# Shaping a minibinder against a monooxygenase

The starting design is a 63-residue minibinder that rests two helices and their connecting loop against a mostly helical patch of a monooxygenase.

Target sequence: MGKTFLYTEIQAAVPFDQFDWHQVNTALKTAPGLIRKTWLSGIGTHTIGGFYEFDSAENALAFAQGPFAEEARRAGAPATTRLFDGDIVKDASIDLNSPYYT

Starting design: SPEEERFERAVRRVARKFKAVEGLDPDNPYTRMVIKEWFRVVLGVPMSEEEEEEFVERVKELL

Computed backbone of the complex, before any changes:
């Protein structure tokens, strides 16, 4: 399976504007198959998350089960991940001006 | 051995990717997590904690 989106959310001890994202981003620049990420800050949920685009479901799953799972364990924080097929929704997404199809 | 050579090639390959990142701190826990992900992706084996730690340390030596 090709283009794959990964949604993550993890309970956060601080709001995003107090979270040091720089060291995370530096490491993410080398993550296998990661094309791009939009950070997410939960409204009313006390969570920090991400919407990632990966080049394959295999690479998305490796990230979710590897680095993200390890961070959730390290933080002792409830976390959620979901994977989405990015190819089957292409035409519908382009029609609504999605930036993920160029 | 072929296994040792494959391991060493993987170490060098992953180190090159991380060396290209400006401002990278090898002791950053997120860097360590992504090095481990590369180990799994490149070598494709269930690993012992010992092998995983060896890979991480070998990559860090080249950074």
């Amino acid at each position: 399976m090709g283009k794959t989106f990964l949604y993550t959310e993890i309970q956060a001890a601080v709001p995003f504007d107090q979270f040091d994202w720089h060291q995370v981003n530096t490491a993410l620049k080398t993550a296998p198959g990661l094309i791009r990420k939009t950070w997410l800050s939960g409204i009313g949920t006390h969570t920090i998350g991400g919407f990632y685009e990966f080049d394959s479901a295999e690479n998305a799953l490796a990230f979710a089960q590897g680095p993200f799972a390890e961070e959730a364990r390290r933080a002792g924080a409830p976390a959620t991940t979901r994977l989405f097929d990015g190819d089957i929704v292409k035409d519908a997404s382009i029609d609504l001006n999605s930036p993920y199809y160029t | 051995s072929p296994e040792e050579e494959r391991f060493e090639r993987a170490v060098r390959r992953v180190a090159r990717k991380f060396k290209a990142v400006e401002g990278l701190d090898p002791d950053n826990p997120y860097t360590r997590m992504v090095i481990k992900e590369w180990f799994r992706v490149v070598l494709g084996v269930p690993m012992s904690e010992e092998e995983e730690e060896e890979f991480v340390e070998r990559v860090k030596e080249l950074l």

The binder's first helix and loop meet target Q23, T26, K29 and T30. Its second helix covers target A27, A31, P32, F63 and P67, with salt bridges to target E70. All structures and outcomes here come from computation, and none from measurement. Each step modifies the running best, initially this design, and substitutions always name binder residues.

## The loop and its flanking helices

Binder F18 and V21 lie against target T30, N28 hydrogen-bonds to the backbone of target Q23, and E37 to that of target F63. How would binding shift with F18L, V21I, N28S and E37W?

It would likely weaken greatly. No reliable pose emerges, and the blame cannot be divided among the four substitutions.

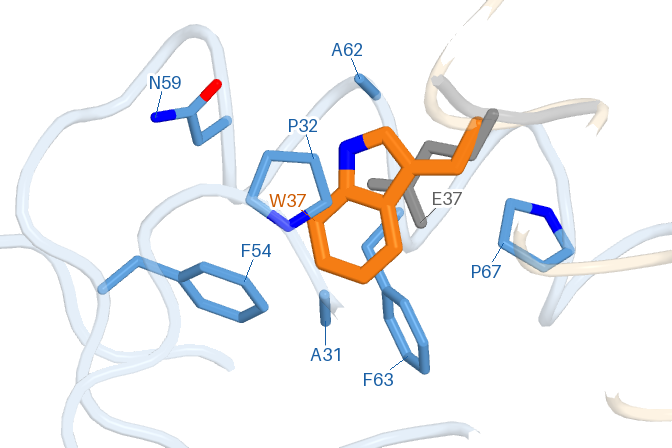
E37W near target P32, F63 and P67, with the old side chain gray, the new one orange and target residues blue. Here and below, any dashes link polar atoms that lie close in one sampled model; the discussion ignores those that don't recur across predictions.

Binder N28 also rests against target Q23 while bonding to its backbone. Should we worry about N28Y alone?

Yes, binding is predicted to worsen. Losing the hydrogen bond may matter in this setting, but the pose is too uncertain to tell.

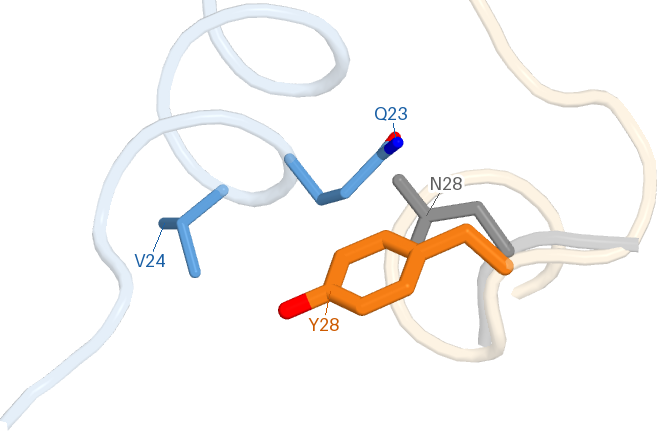
N28Y beside target Q23 and V24.

Binder L24 touches target T26, and K36 forms a salt bridge with target E70. How would you characterise the effect of L24F with K36T?

Predicted binding is severely impaired, with no dependable pose. Removing the charge or crowding the loop could each be responsible.

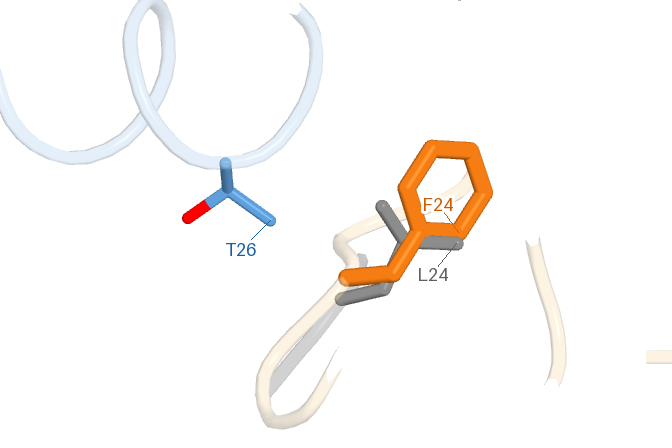
L24F beside target T26, with the variant laid onto the earlier pose.

Binder K17 only grazes target T30. Would K17Q, together with K36H at the salt bridge to target E70, make binding worse or better?

Far worse, by prediction, and the binder cannot be placed reliably. Both steps that remove K36 fare badly, though neither isolates it.

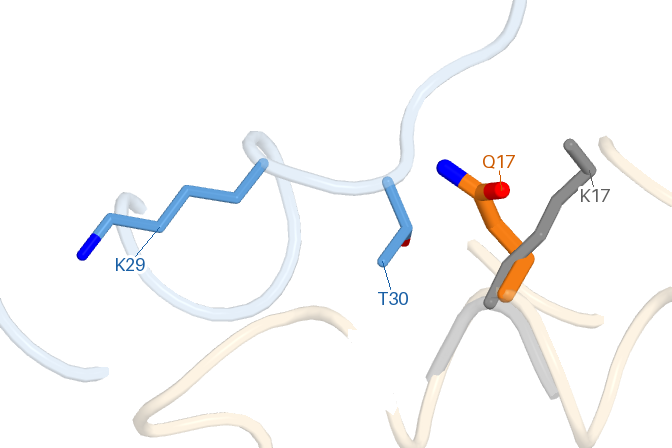
K17Q near target K29 and T30, with the variant laid onto the earlier pose.

## The face of the second helix

Binder V41 sits against target P32. How would binding respond to V41K?

It would probably strengthen, and this becomes the running best. K41 keeps the contact and adds a hydrogen bond to target N59. Lysine plausibly suits the spot because its carbon chain can lie along proline while its amine reaches a polar partner.

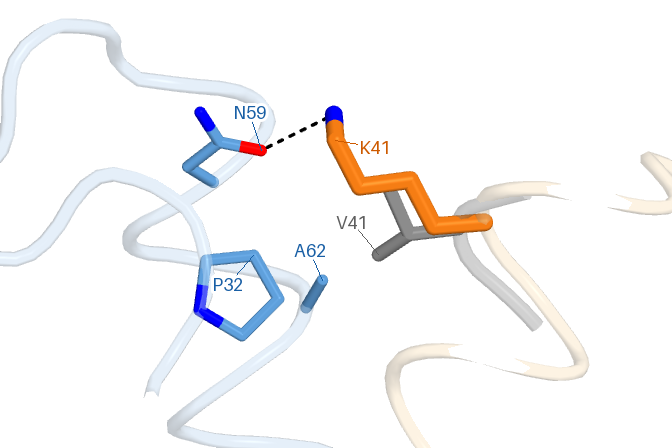
V41K with target P32, N59 and A62.

Binder L24 meets target T26, while V34 meets target A27 and A31. Is there reason to fear L24I with V34I?

No, the pair is expected to enhance binding, and both are carried forward. I24 still touches target T26, while I34 additionally reaches target T30, F63 and P67. Its extra carbon may fill space between the target's helices, although I24 could contribute too.

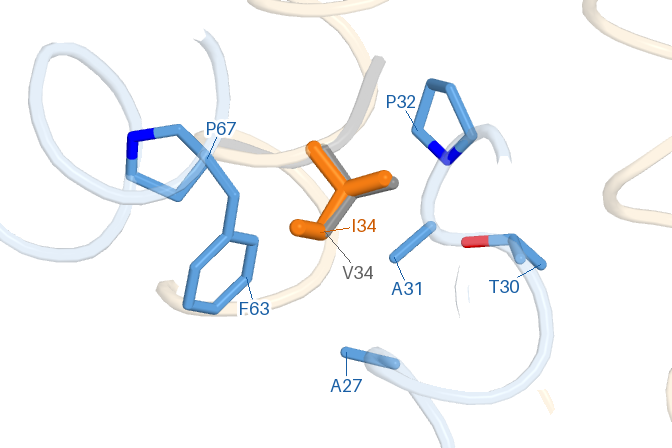
V34I among target A27, T30, A31, F63 and P67.

Binder I34 now spans that patch, and E37 touches target P32 and P67 while bonding to the backbone of target F63. How would you describe binding after I34S and E37M?

It is greatly impaired in the prediction, with no trustworthy pose. Serine offers little nonpolar surface and methionine is a poor hydrogen-bond partner, so either could be costly.

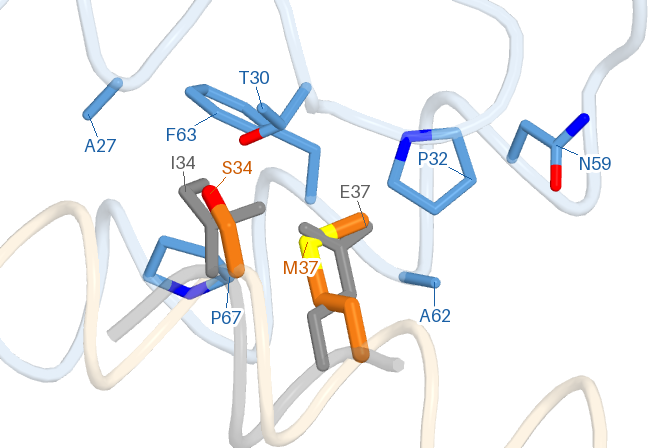
E37M and I34S near target A27, P32, F63 and P67.

Binder Y30 hydrogen-bonds to target E71 and R74, T31 brushes target A27, E37 bonds to the backbone of target F63, and K41 bonds to target N59. Would Y30L, T31V, E37Q and K41N leave binding worse or better?

Better, as modelled, and all four join the running best. L30 nestles against target V24, A27 and P67, and its backbone bonds to target E71. V31 settles on target A27, Q37 bonds to the backbone of target N59, and N41 makes only faint contact. Closer nonpolar packing may outweigh the lost polar interactions, which include the salt bridge from binder K36 to target E70.

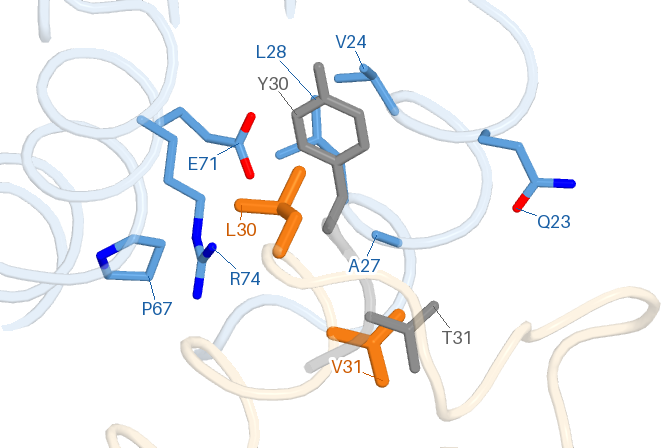
Y30L and T31V near target V24, A27, P67, E71 and R74.

## Around target T30 and P32

Binder F18 leans on target T30. How would binding shift with F18Y?

It would likely weaken sharply, and no convincing pose remains. Tyrosine adds only a hydroxyl, which may lack room or a hydrogen-bond partner here.

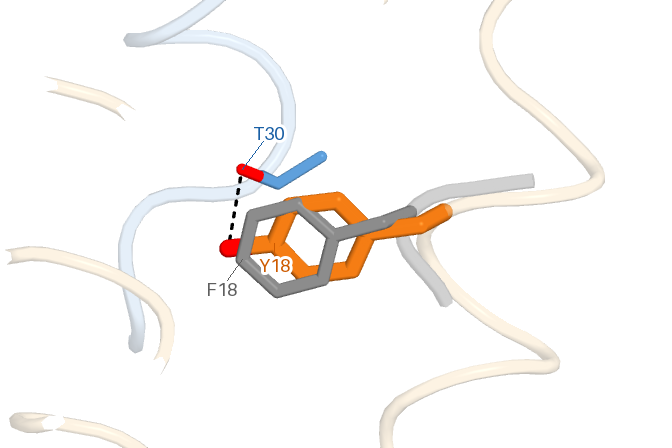
F18Y beside target T30.

Binder I24 touches target T26 and T30, while Q37 and W38 bond to the backbones of target N59 and T30, respectively. Should I24L, Q37W and W38Y concern us?

Yes, binding is predicted to worsen greatly. With no reliable pose the cause is uncertain, but both hydrogen bonds may be disrupted.

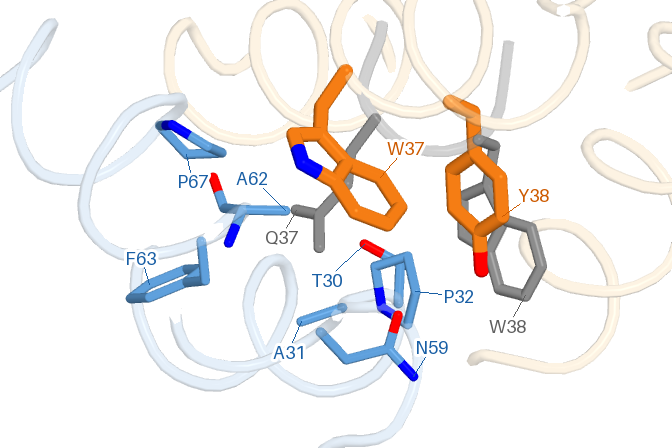
Q37W and W38Y near target T30, P32, N59 and F63.

Binder F18 contacts target T30, L30 contacts target V24, A27, P67 and E71, and N41 skims target P32 and N59. What would you expect from F18L, L30M and N41V?

Computed binding is impaired. L18 and V41 keep their predecessors' contacts, but M30 loses target V24 and the bond to target E71. Binder Q37 gains target P67 but loses its bond to target N59. These losses may explain the decline.

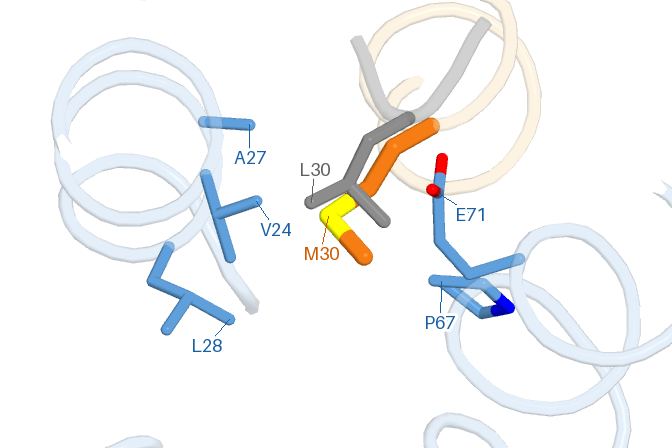
L30M among target V24, A27, P67 and E71.

With binder F18 still on target T30 and N41 just reaching target P32 and N59, would F18L plus N41K be worse or better?

Far worse, the prediction says. L18 still meets target T30, but K41 does not recover its bond to target N59. Binder Q37 loses its own bond there, and I24 leaves target T30. Since lysine helped earlier, F18L or lysine's changed surroundings may be responsible.

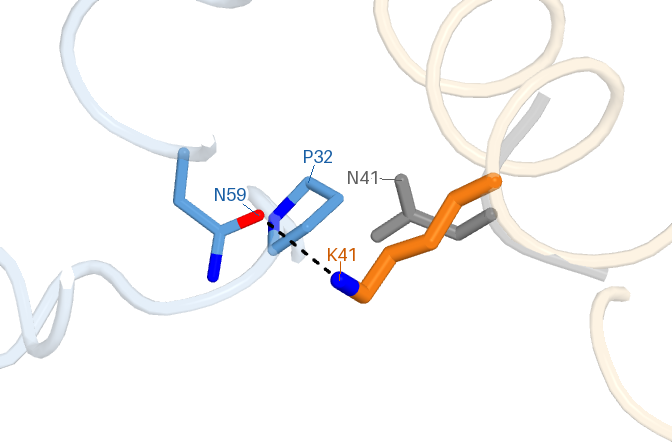
N41K beside target P32 and N59.

## Between the target's helices

Binder F18 and L30 rest on target T30 and V24, respectively, while Q37 and W38 both touch target P32 and bond to the target's backbone. Where would F18L, L30Y, Q37L and W38V take binding?

It would probably fall steeply, and no credible pose is found. Leucine and valine side chains cannot make those hydrogen bonds, one possible cause among several.

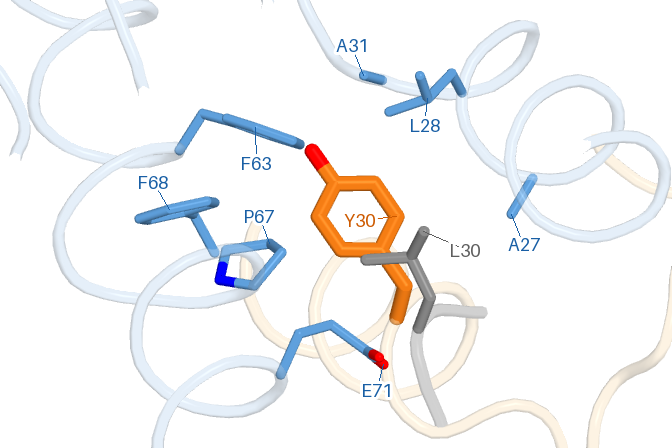
L30Y near target A27, P67 and E71, with the variant laid onto the earlier pose.

Binder V21 lies by target K29 and T30, L30 by target V24 and A27, and W38 by target T30 and P32. Should we be uneasy about V21Y, L30W and W38H?

Yes, predicted binding is far worse, with no settled pose. Larger rings may crowd positions 21 and 30, or histidine may lack tryptophan's reach.

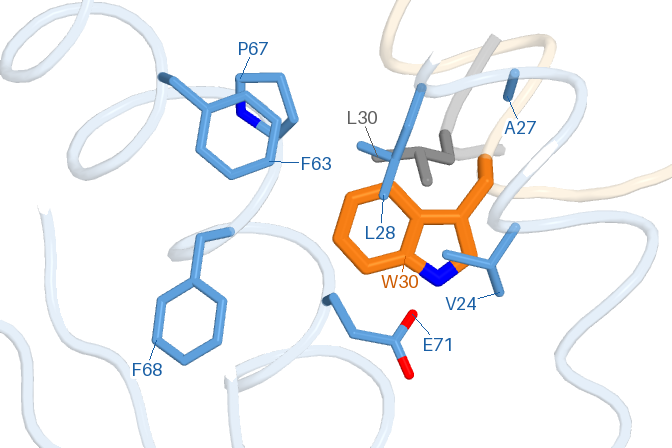
L30W among target V24, A27, L28, P67 and E71.

Binder D25 grazes target Q23, L30 lies between target V24 and P67, and Q37 bonds to the backbone of target N59. How would you characterise D25E, L30A and Q37I together?

Modelled binding is heavily impaired, and the pose is unresolved. Alanine may leave a gap, while isoleucine removes a polar group.

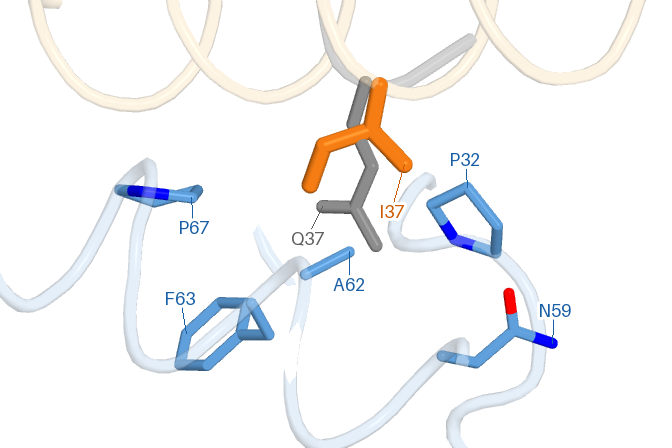
Q37I near target P32, N59, A62 and F63.

Binder N28 bonds to the backbone of target Q23, M33 lies on target G66, P67 and E70, and V42 has no consistent target contact. Would N28Y, M33S and V42L make binding worse or better?

Better, by prediction, and all three are kept. Y28 rests on target Q23 and A27, S33 touches target P67 and hydrogen-bonds to target E70, and L42 still lacks a steady partner. Binder Q37 trades its bond to target N59 for contact with target P67, and I24 leaves target T30. N28Y hurt on its own earlier, so perhaps the smaller L30 now accommodates it, or its companions offset a cost.

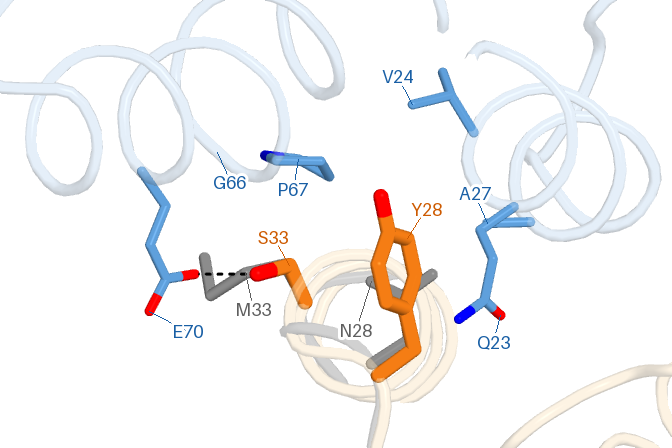
M33S and N28Y near target Q23, A27, P67 and E70.

## The whole interface

This design is the best overall, with a confidently modelled interface and far better predicted binding than the start. It carries L24I, N28Y, Y30L, T31V, M33S, V34I, E37Q, V41N and V42L.

Final design: SPEEERFERAVRRVARKFKAVEGIDPDYPLVRSIIKQWFRNLLGVPMSEEEEEEFVERVKELL

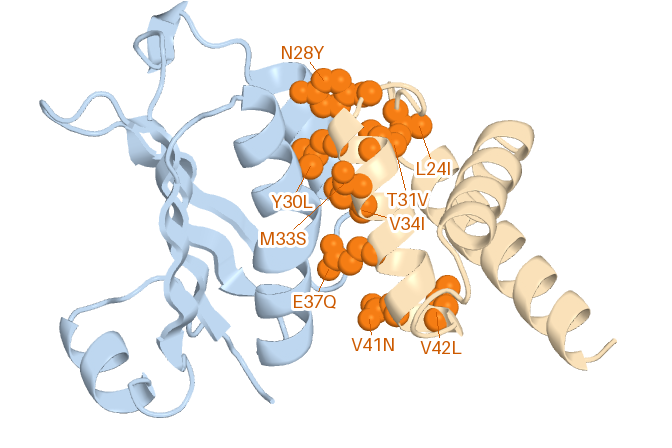
The final complex, with the target pale blue, the binder pale orange and side chains that differ from the start as orange spheres.

The predictions favor medium-sized nonpolar side chains at binder positions 30, 31 and 34, which together cover target V24, A27, A31 and P67. Around them they favor keeping F18, V21 and I24 along target T26 to T30, and W38 on target P32 with its bond to the backbone of target T30. Position 37 appears to prefer glutamine or glutamate, and a small polar residue at 33 can engage target E70. Choices at 28 and 41 seem to depend on their neighbors.

The clearest thing to avoid is tyrosine at 18. The predictions also disfavor nonpolar residues at 37, serine at 34, alanine or tryptophan at 30, and replacing K36 or W38, although each of these was seen only alongside other substitutions.